# Antibody variants against the putative regulator AlpA

The target is the putative DNA-binding transcriptional regulator AlpA from Micromonosporaceae.

Target sequence: MESSTFRLMGVHEIRIRIGGLSRQQAYLLVNRPDFPEPVAVLAQGKVWLVDEVEAWLTTRQSSEEGDLRPP

Starting antibody Fv, each chain numbered sequentially: VH: QVQLVQSGAEVKKPGASVKVSCKGSGYNFTGADIHWVRQAPGQRLEWIGEIDPEDGETYYNQKFKGRVTLTVDISASTAYMELSSLRSEDTAVYYCARGLDPNSSLDQKEVWGQGTLVTVSS VL: DVVMTQSPLSLPVTPGEPASISCRSSQSLVDRFGINNLNWYLQKPGQSPQLLIYGASIRASGVPDRFSGSGSGTDFTLKISRVEAEDVGVYYCMQFGRTPSTFGQGTKVEIK

Backbone model:
């Protein structure tokens, strides 16, 4: 018998996962039309599925080849 | 009803310190960064630094090189900026501003305090 | 630091006419997600700054649709399609992609 577990992340966890992302930059990122929808909206904030955010990040990396990253 | 209310004007001598308070109300205080910006008379806006109220993480403009300290008191919904070793060129209006909250999808508004005049004169 | 350069620095306008303000950055402001880390602010006389445009092109809440932002990378423009008397003040561009965040010199818009 296998238990199901959702891996969840909020804005704080997204900023840590990406690294070097200000709240201003996070605001713009999570409000993109193509960014995954939150799985829940709580009083404390929005919650996403980790797997959906990771998939979105992988797709963006592949599509944005040649992205100019600051030092 | 979102508001940032700053402490009153200050007159200081060179070498002193000043601590400006910025009390937030009407929003989730830990949901958005607090930025500090100053404007000397007739000059452009100048970013001083920012603080994440959730964990206290700070970023500073290196121009101030250890003279500035940003803190928060979450229980009082208040941010503070302390600037030490004051010089006459630190005479400016100091603003706090609440940045955009990534958890808010519909309210696309920054809120600025009213400004605090700090005058440094001998 | 990223240098932000605005032009013109003084912009006298007639009410009802368009206005356009240029902002150039010394480094690209496009992040790895294709987002421009640039805001526009208006400081009306005697007031605190207020956000007009964020992410180069998105109007902040309550900002009239006569304001629009465009551009990408290093070159950005704020346009006012029909200037009104309440639009007078100093306009600033600001980058937030690199620490420290930096502002342009400001463009003073006034009624001639």
């Amino acid at each position: 018998m296998e238990s199901s577990t959702f891996r969840l992340m909020g804005v704080h966890e997204i900023r840590i996962r990406i690294g070097g992302l200000s709240r201003q930059q996070a605001y713009l990122l999570v409000n993109r039309p193509d960014f995954p929808e939150p799985v829940a909206v709580l009083a404390q904030g929005k919650v996403w599925l980790v797997d959906e955010v990771e998939a979105w990040l992988t797709t963006r990396q592949s599509s944005e080849e040649g992205d100019l990253r600051p030092p | 009803q979102v508001q940032l209310v700053q402490s009153g004007a200050e007159v200081k001598k060179p070498g002193a310190s000043v601590k400006v308070s910025c009390k937030g109300s009407g929003y989730n205080f830990t949901g958005a960064d607090i930025h500090w910006v100053r404007q000397a008379p007739g000059q452009r806006l100048e970013w001083i630094g920012e603080i994440d109220p959730e964990d206290g993480e700070t970023y500073y403009n290196q121009k101030f090189k250890g003279r500035v300290t940003l803190t928060v008191d979450i229980s009082a919904s208040t941010a503070y900026m302390e600037l030490s070793s004051l010089r006459s060129e630190d005479t400016a209006v100091y603003y706090c501003a609440r940045g955009l909250d990534p958890n808010s999808s519909l309210d696309q508004k920054e809120v600025w305090g009213q400004g605090t005049l700090v005058t440094v004169s001998s | 630091d990223v240098v932000m350069t605005q032009s013109p620095l003084s912009l006298p306008v007639t009410p009802g006419e368009p206005a356009s303000i240029s902002c150039r950055s010394s480094q690209s402001l496009v992040d790895r997600f294709g987002i421009n880390n640039l805001n526009w602010y208006l400081q009306k006389p005697g007031q605190s700054p207020q956000l007009l445009i964020y992410g180069a092109s998105i109007r902040a809440s309550g900002v009239p649709d006569r304001f629009s932002g465009s551009g990408s990378g290093t070159d950005f423009t704020l346009k006012i399609s029909r200037v009104e008397a309440e639009d007078v003040g100093v306009y600033y561009c600001m980058q937030f992609g690199r620490t420290p965040s930096t502002f342009g010199q400001g463009t003073k818009v006034e009624i001639k």

All structures and binding outcomes here are computed predictions, and none has been measured.

## Light-chain framework and surrounding loops

Round 1 combines heavy-chain S104K with light-chain Y54R and scores level with the starting design, which remains the reference. Light-chain Arg54 lies against target Tyr27 and Leu28 as the tyrosine did, suggesting that its long side chain can substitute for the ring. Heavy-chain position 104 stays peripheral.

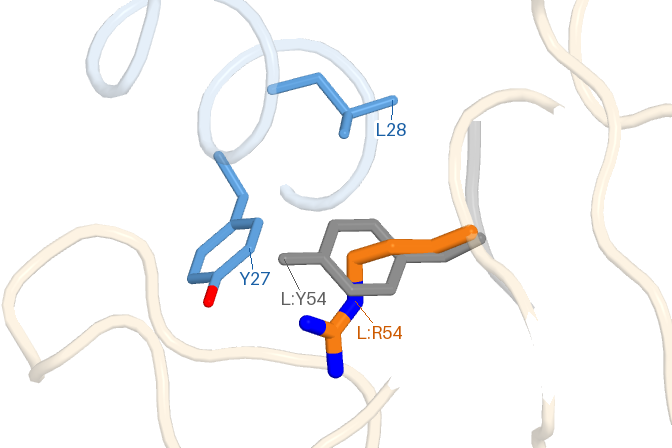
Light-chain Y54R, with the old side chain gray, the new one orange, and target Tyr27 and Leu28 blue. In every panel, a dashed line is a polar contact in that particular model; the text follows the consensus of the predictions, so the two can differ.

In round 2, heavy-chain T30W, P102Y and S104E leave predicted binding about the same. Heavy-chain Pro102 nestles among target Val11, Arg23, Ala26 and Tyr27, whereas tyrosine keeps only Val11 and Arg23. Heavy-chain position 30 loses its backbone hydrogen bond to Arg23. The contacts do not explain why these losses are tolerated.

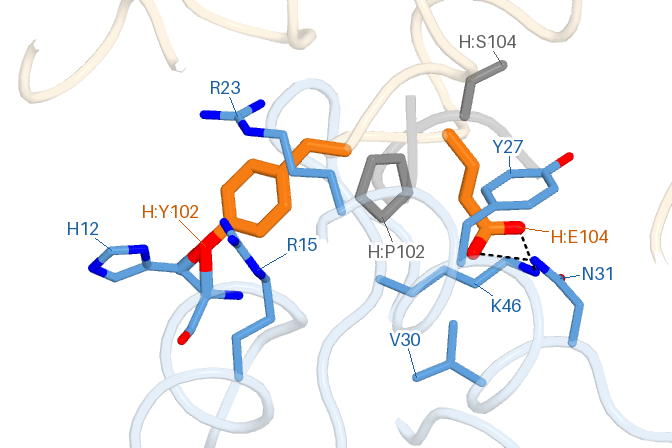
Heavy-chain P102Y and S104E near target Arg23, Tyr27 and Lys46, with the old binder overlaid on the new pose.

Light-chain R32Y and G97F, in round 3, also match the reference. Light-chain Arg32 hydrogen-bonds to the backbone of target Ile18 and meets Asp67; tyrosine instead lies along the target's tail, from Leu68 to Pro71. The exchange may be roughly even.

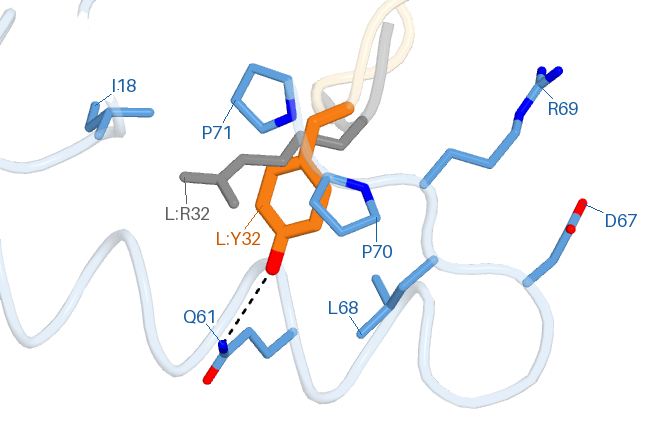
Light-chain R32Y with target Ile18 and Asp67 through Pro71.

Round 4 introduces heavy-chain D55W and N103E, with no clear change in predicted binding. The tryptophan adds packing and a hydrogen bond to target His12. The glutamate preserves the asparagine's hydrogen bond to the backbone of target Lys46 and also reaches Val11. Extra contacts evidently need not bring a gain.

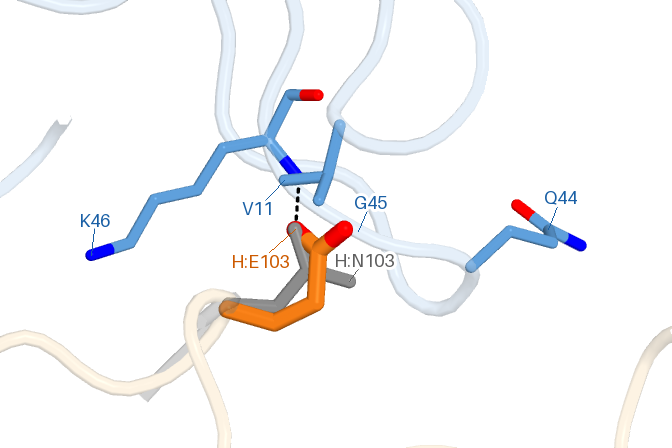
Heavy-chain N103E beside target Val11, Gly45 and Lys46.

With heavy-chain L100Q and S105A and light-chain G97S, round 5 scores about the same, so the starting design is still the reference. Glutamine rests on target Tyr27 as leucine did, and the other two positions only graze the target.

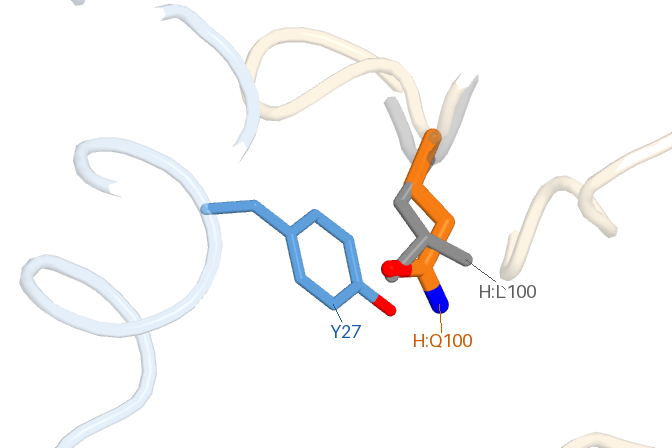
Heavy-chain L100Q beside target Tyr27.

## CDR-H3 and CDR-L1

Round 6 pairs heavy-chain Q108D with light-chain D31N and yields a better predicted binder, which becomes the reference. Heavy-chain Asp108 settles against target Tyr27, which glutamine only brushed. Light-chain position 31 loses a faint contact with target Asp67, possibly easing repulsion between acids. Either mutation could be responsible.

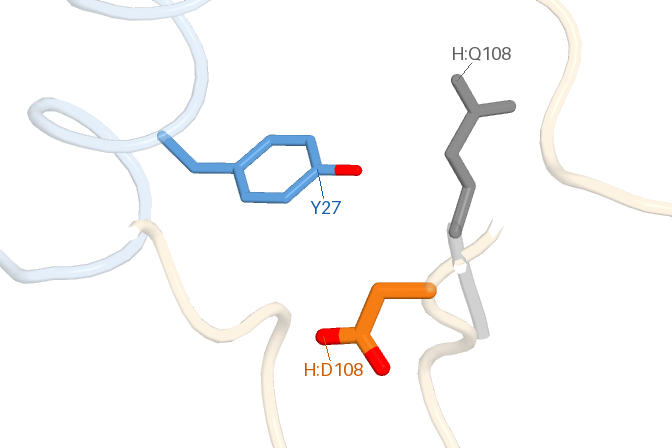
Heavy-chain Q108D beside target Tyr27.

In round 7, light-chain F33S and Y54S score above the reference and are both carried forward. Light-chain Phe33 covered target Ile18, Leu29, Trp56, Leu57 and Arg60; serine makes just a backbone hydrogen bond to Arg60. Light-chain Ser54 largely withdraws from target Tyr27 and Leu28. These mostly lost contacts do not explain the gain.

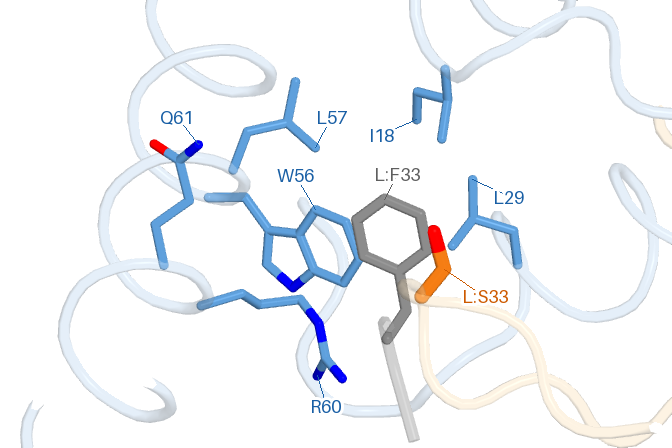
Light-chain F33S with target Ile18, Leu29, Trp56, Leu57 and Arg60.

## Along the target helix from Arg23 to Asn31

Heavy-chain D33T, D52G and L100D make round 8 a far poorer predicted binder. The complex cannot be modelled reliably, so its contacts are unknown. The replaced aspartates both formed salt bridges with target Arg23, and the leucine lay against Tyr27. Removing that charge pairing while placing an acid at a packing site plausibly explains the drop.

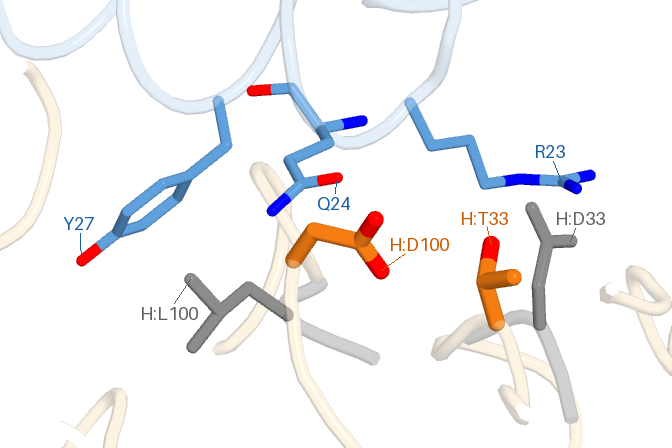
Heavy-chain L100D and D33T with target Arg23, Gln24 and Tyr27.

Round 9, with heavy-chain P102G and L106F, scores far below the reference. Glycine only skims the patch that proline filled, and may loosen the loop. Phenylalanine loses the leucine's backbone hydrogen bond to target Tyr27 and its packing against target Asn31. The two effects cannot be separated.

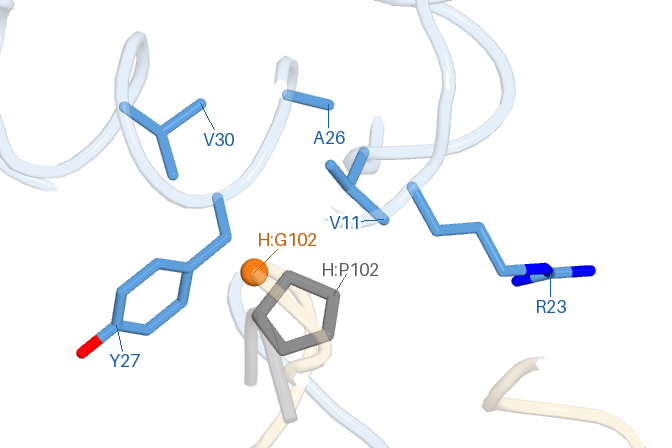
Heavy-chain P102G among target Val11, Arg23, Ala26 and Tyr27.

Heavy-chain D52Y and light-chain N37Q give a much poorer predicted binder in round 10. The glutamine retains the asparagine's hydrogen bond and packing with target Gln25. The tyrosine replaces a salt bridge to target Arg23 with packing, and heavy-chain Glu54 loses its bridge too, making disrupted charge pairing the likelier cause.

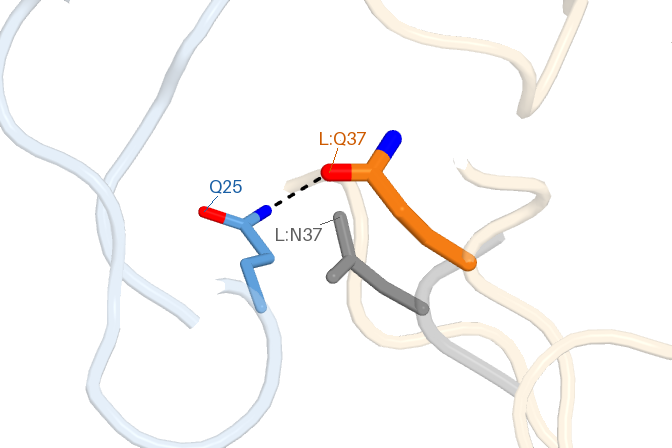
Light-chain N37Q beside target Gln25.

Round 11 combines heavy-chain D108T with light-chain N37V and scores below the reference. Valine still touches target Gln25 but cannot hydrogen-bond through its side chain. Threonine nearly leaves target Tyr27, and heavy-chain Leu106 loses its hold on the helix. Any of these losses may contribute.

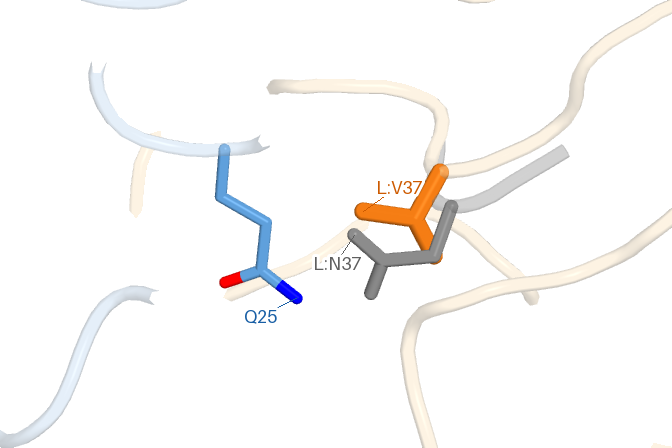
Light-chain N37V beside target Gln25.

In round 12, heavy-chain L100Q and light-chain G97D fall far below the reference. The glutamine keeps contact with target Tyr27 and adds a hydrogen bond to Gln24, but heavy-chain Ser104 and Leu106 lose backbone hydrogen bonds to the target. Since L100Q was tolerated in round 5, suspicion falls on the aspartate, which finds no stable target partner, although the background also differs.

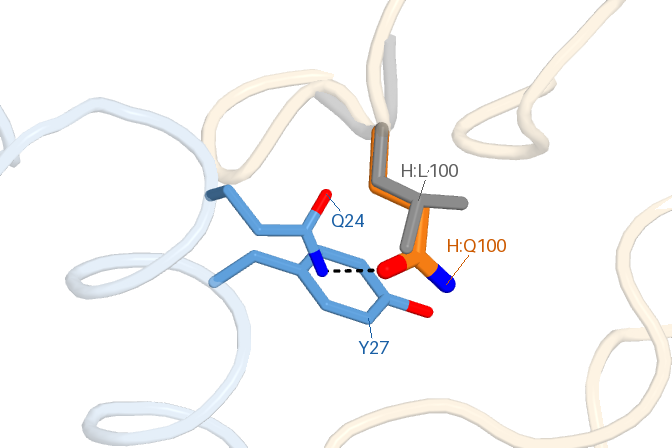
Heavy-chain L100Q with target Gln24 and Tyr27.

## CDR-L1 and the target surface facing it

Round 13 brings heavy-chain H35Q together with light-chain N37Y and S54Y, giving a better predicted binder and a new reference. Light-chain Tyr37 trades a hydrogen bond to target Gln25 for broader packing across Gln25, Leu28 and Leu68. Restored light-chain Tyr54 again covers target Tyr27 and Leu28, while heavy-chain position 35 remains marginal. Aromatic packing around Leu28 is a plausible source of the gain, though no mutation is isolated.

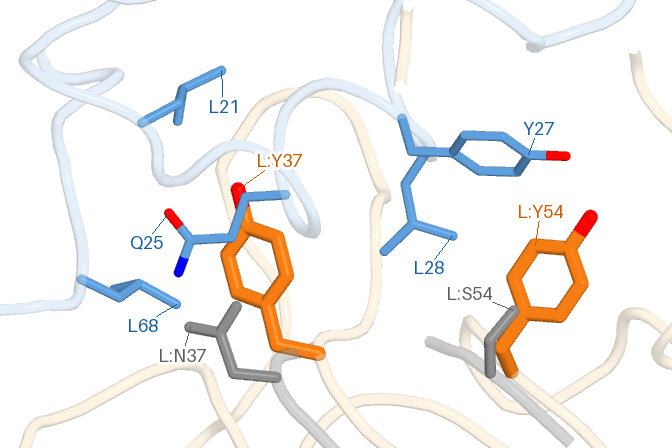
Light-chain N37Y and S54Y with target Gln25, Tyr27, Leu28 and Leu68.

Heavy-chain G31D and light-chain Y37N, in round 14, score far below this reference. The asparagine recovers its hydrogen bond to target Gln25 but abandons Leu28 and Leu68. This supports a role for the ring, although the aspartate, which only grazes target Arg23, may also carry a cost.

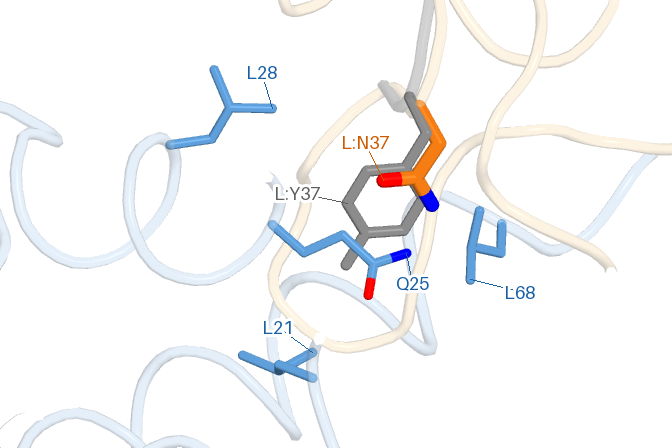
Light-chain Y37N with target Gln25, Leu28 and Leu68.

Round 15 tests heavy-chain Y59E with light-chain S33N and R98I and scores level, leaving the reference unchanged. The glutamate and isoleucine give up contacts with target Pro71 and Leu68, respectively. The asparagine replaces serine's now faint contacts with packing on target Trp56 and backbone hydrogen bonds to target Arg32 and Arg60, perhaps compensating.

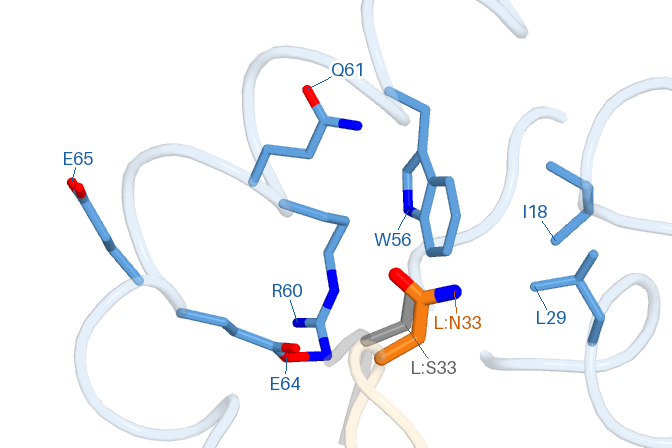
Light-chain S33N near target Trp56 and Arg60.

With heavy-chain N103Y and light-chain S33F, round 16 is a far poorer predicted binder. The tyrosine hydrogen-bonds to the backbone of target His12 instead of Lys46, and heavy-chain Ser104 and Ser105 lose backbone hydrogen bonds to target Lys46 and Tyr27. The phenylalanine regains its hydrophobic patch. A displaced CDR-H3 may be responsible, though round 7 suggests the phenylalanine could contribute.

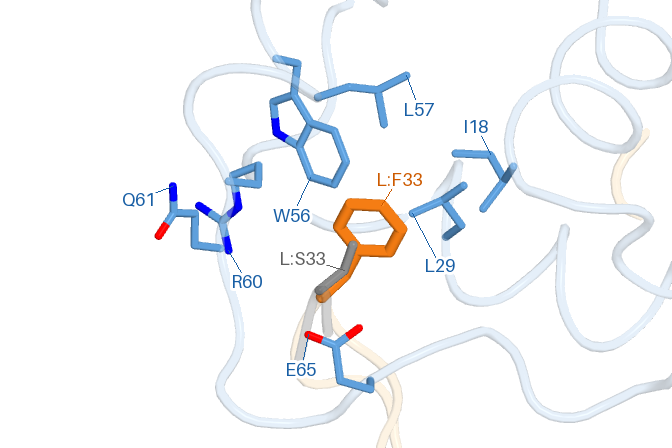
Light-chain S33F with target Ile18, Leu29, Trp56, Leu57 and Arg60.

## The whole interface

The best design is that of round 13, which scores far above the start. It carries heavy-chain H35Q and Q108D and light-chain D31N, F33S and N37Y, with light-chain Tyr54 restored.

Final sequence: VH: QVQLVQSGAEVKKPGASVKVSCKGSGYNFTGADIQWVRQAPGQRLEWIGEIDPEDGETYYNQKFKGRVTLTVDISASTAYMELSSLRSEDTAVYYCARGLDPNSSLDDKEVWGQGTLVTVSS VL: DVVMTQSPLSLPVTPGEPASISCRSSQSLVNRSGINYLNWYLQKPGQSPQLLIYGASIRASGVPDRFSGSGSGTDFTLKISRVEAEDVGVYYCMQFGRTPSTFGQGTKVEIK

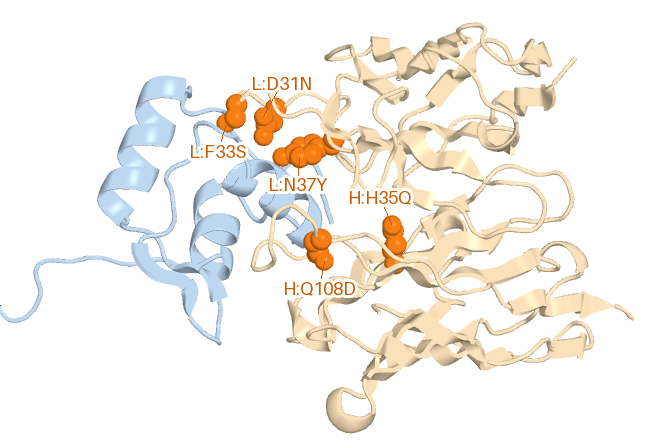
The final complex, with the target pale blue, the binder pale orange, and side chains that differ from the start as orange spheres.

The predictions favor acids at heavy-chain positions 33, 52 and 54 around target Arg23, with Asp52 also reaching target Arg15. They favor heavy-chain Leu100, Pro102, Leu106 and Asp108 around target Tyr27, and a polar residue at heavy-chain position 103, asparagine or glutamate, that bonds to the backbone of target Lys46. On the light chain, they favor aromatic Tyr37, Tyr54 and Phe96, together with Ile35, around target Leu28, and a small polar residue at position 33.

The changes to avoid, all inferred from combined mutations, are removing the acids around target Arg23, placing glycine at heavy-chain position 102 or aromatic rings at 103 or 106, shrinking light-chain Tyr37, and introducing aspartate at light-chain position 97.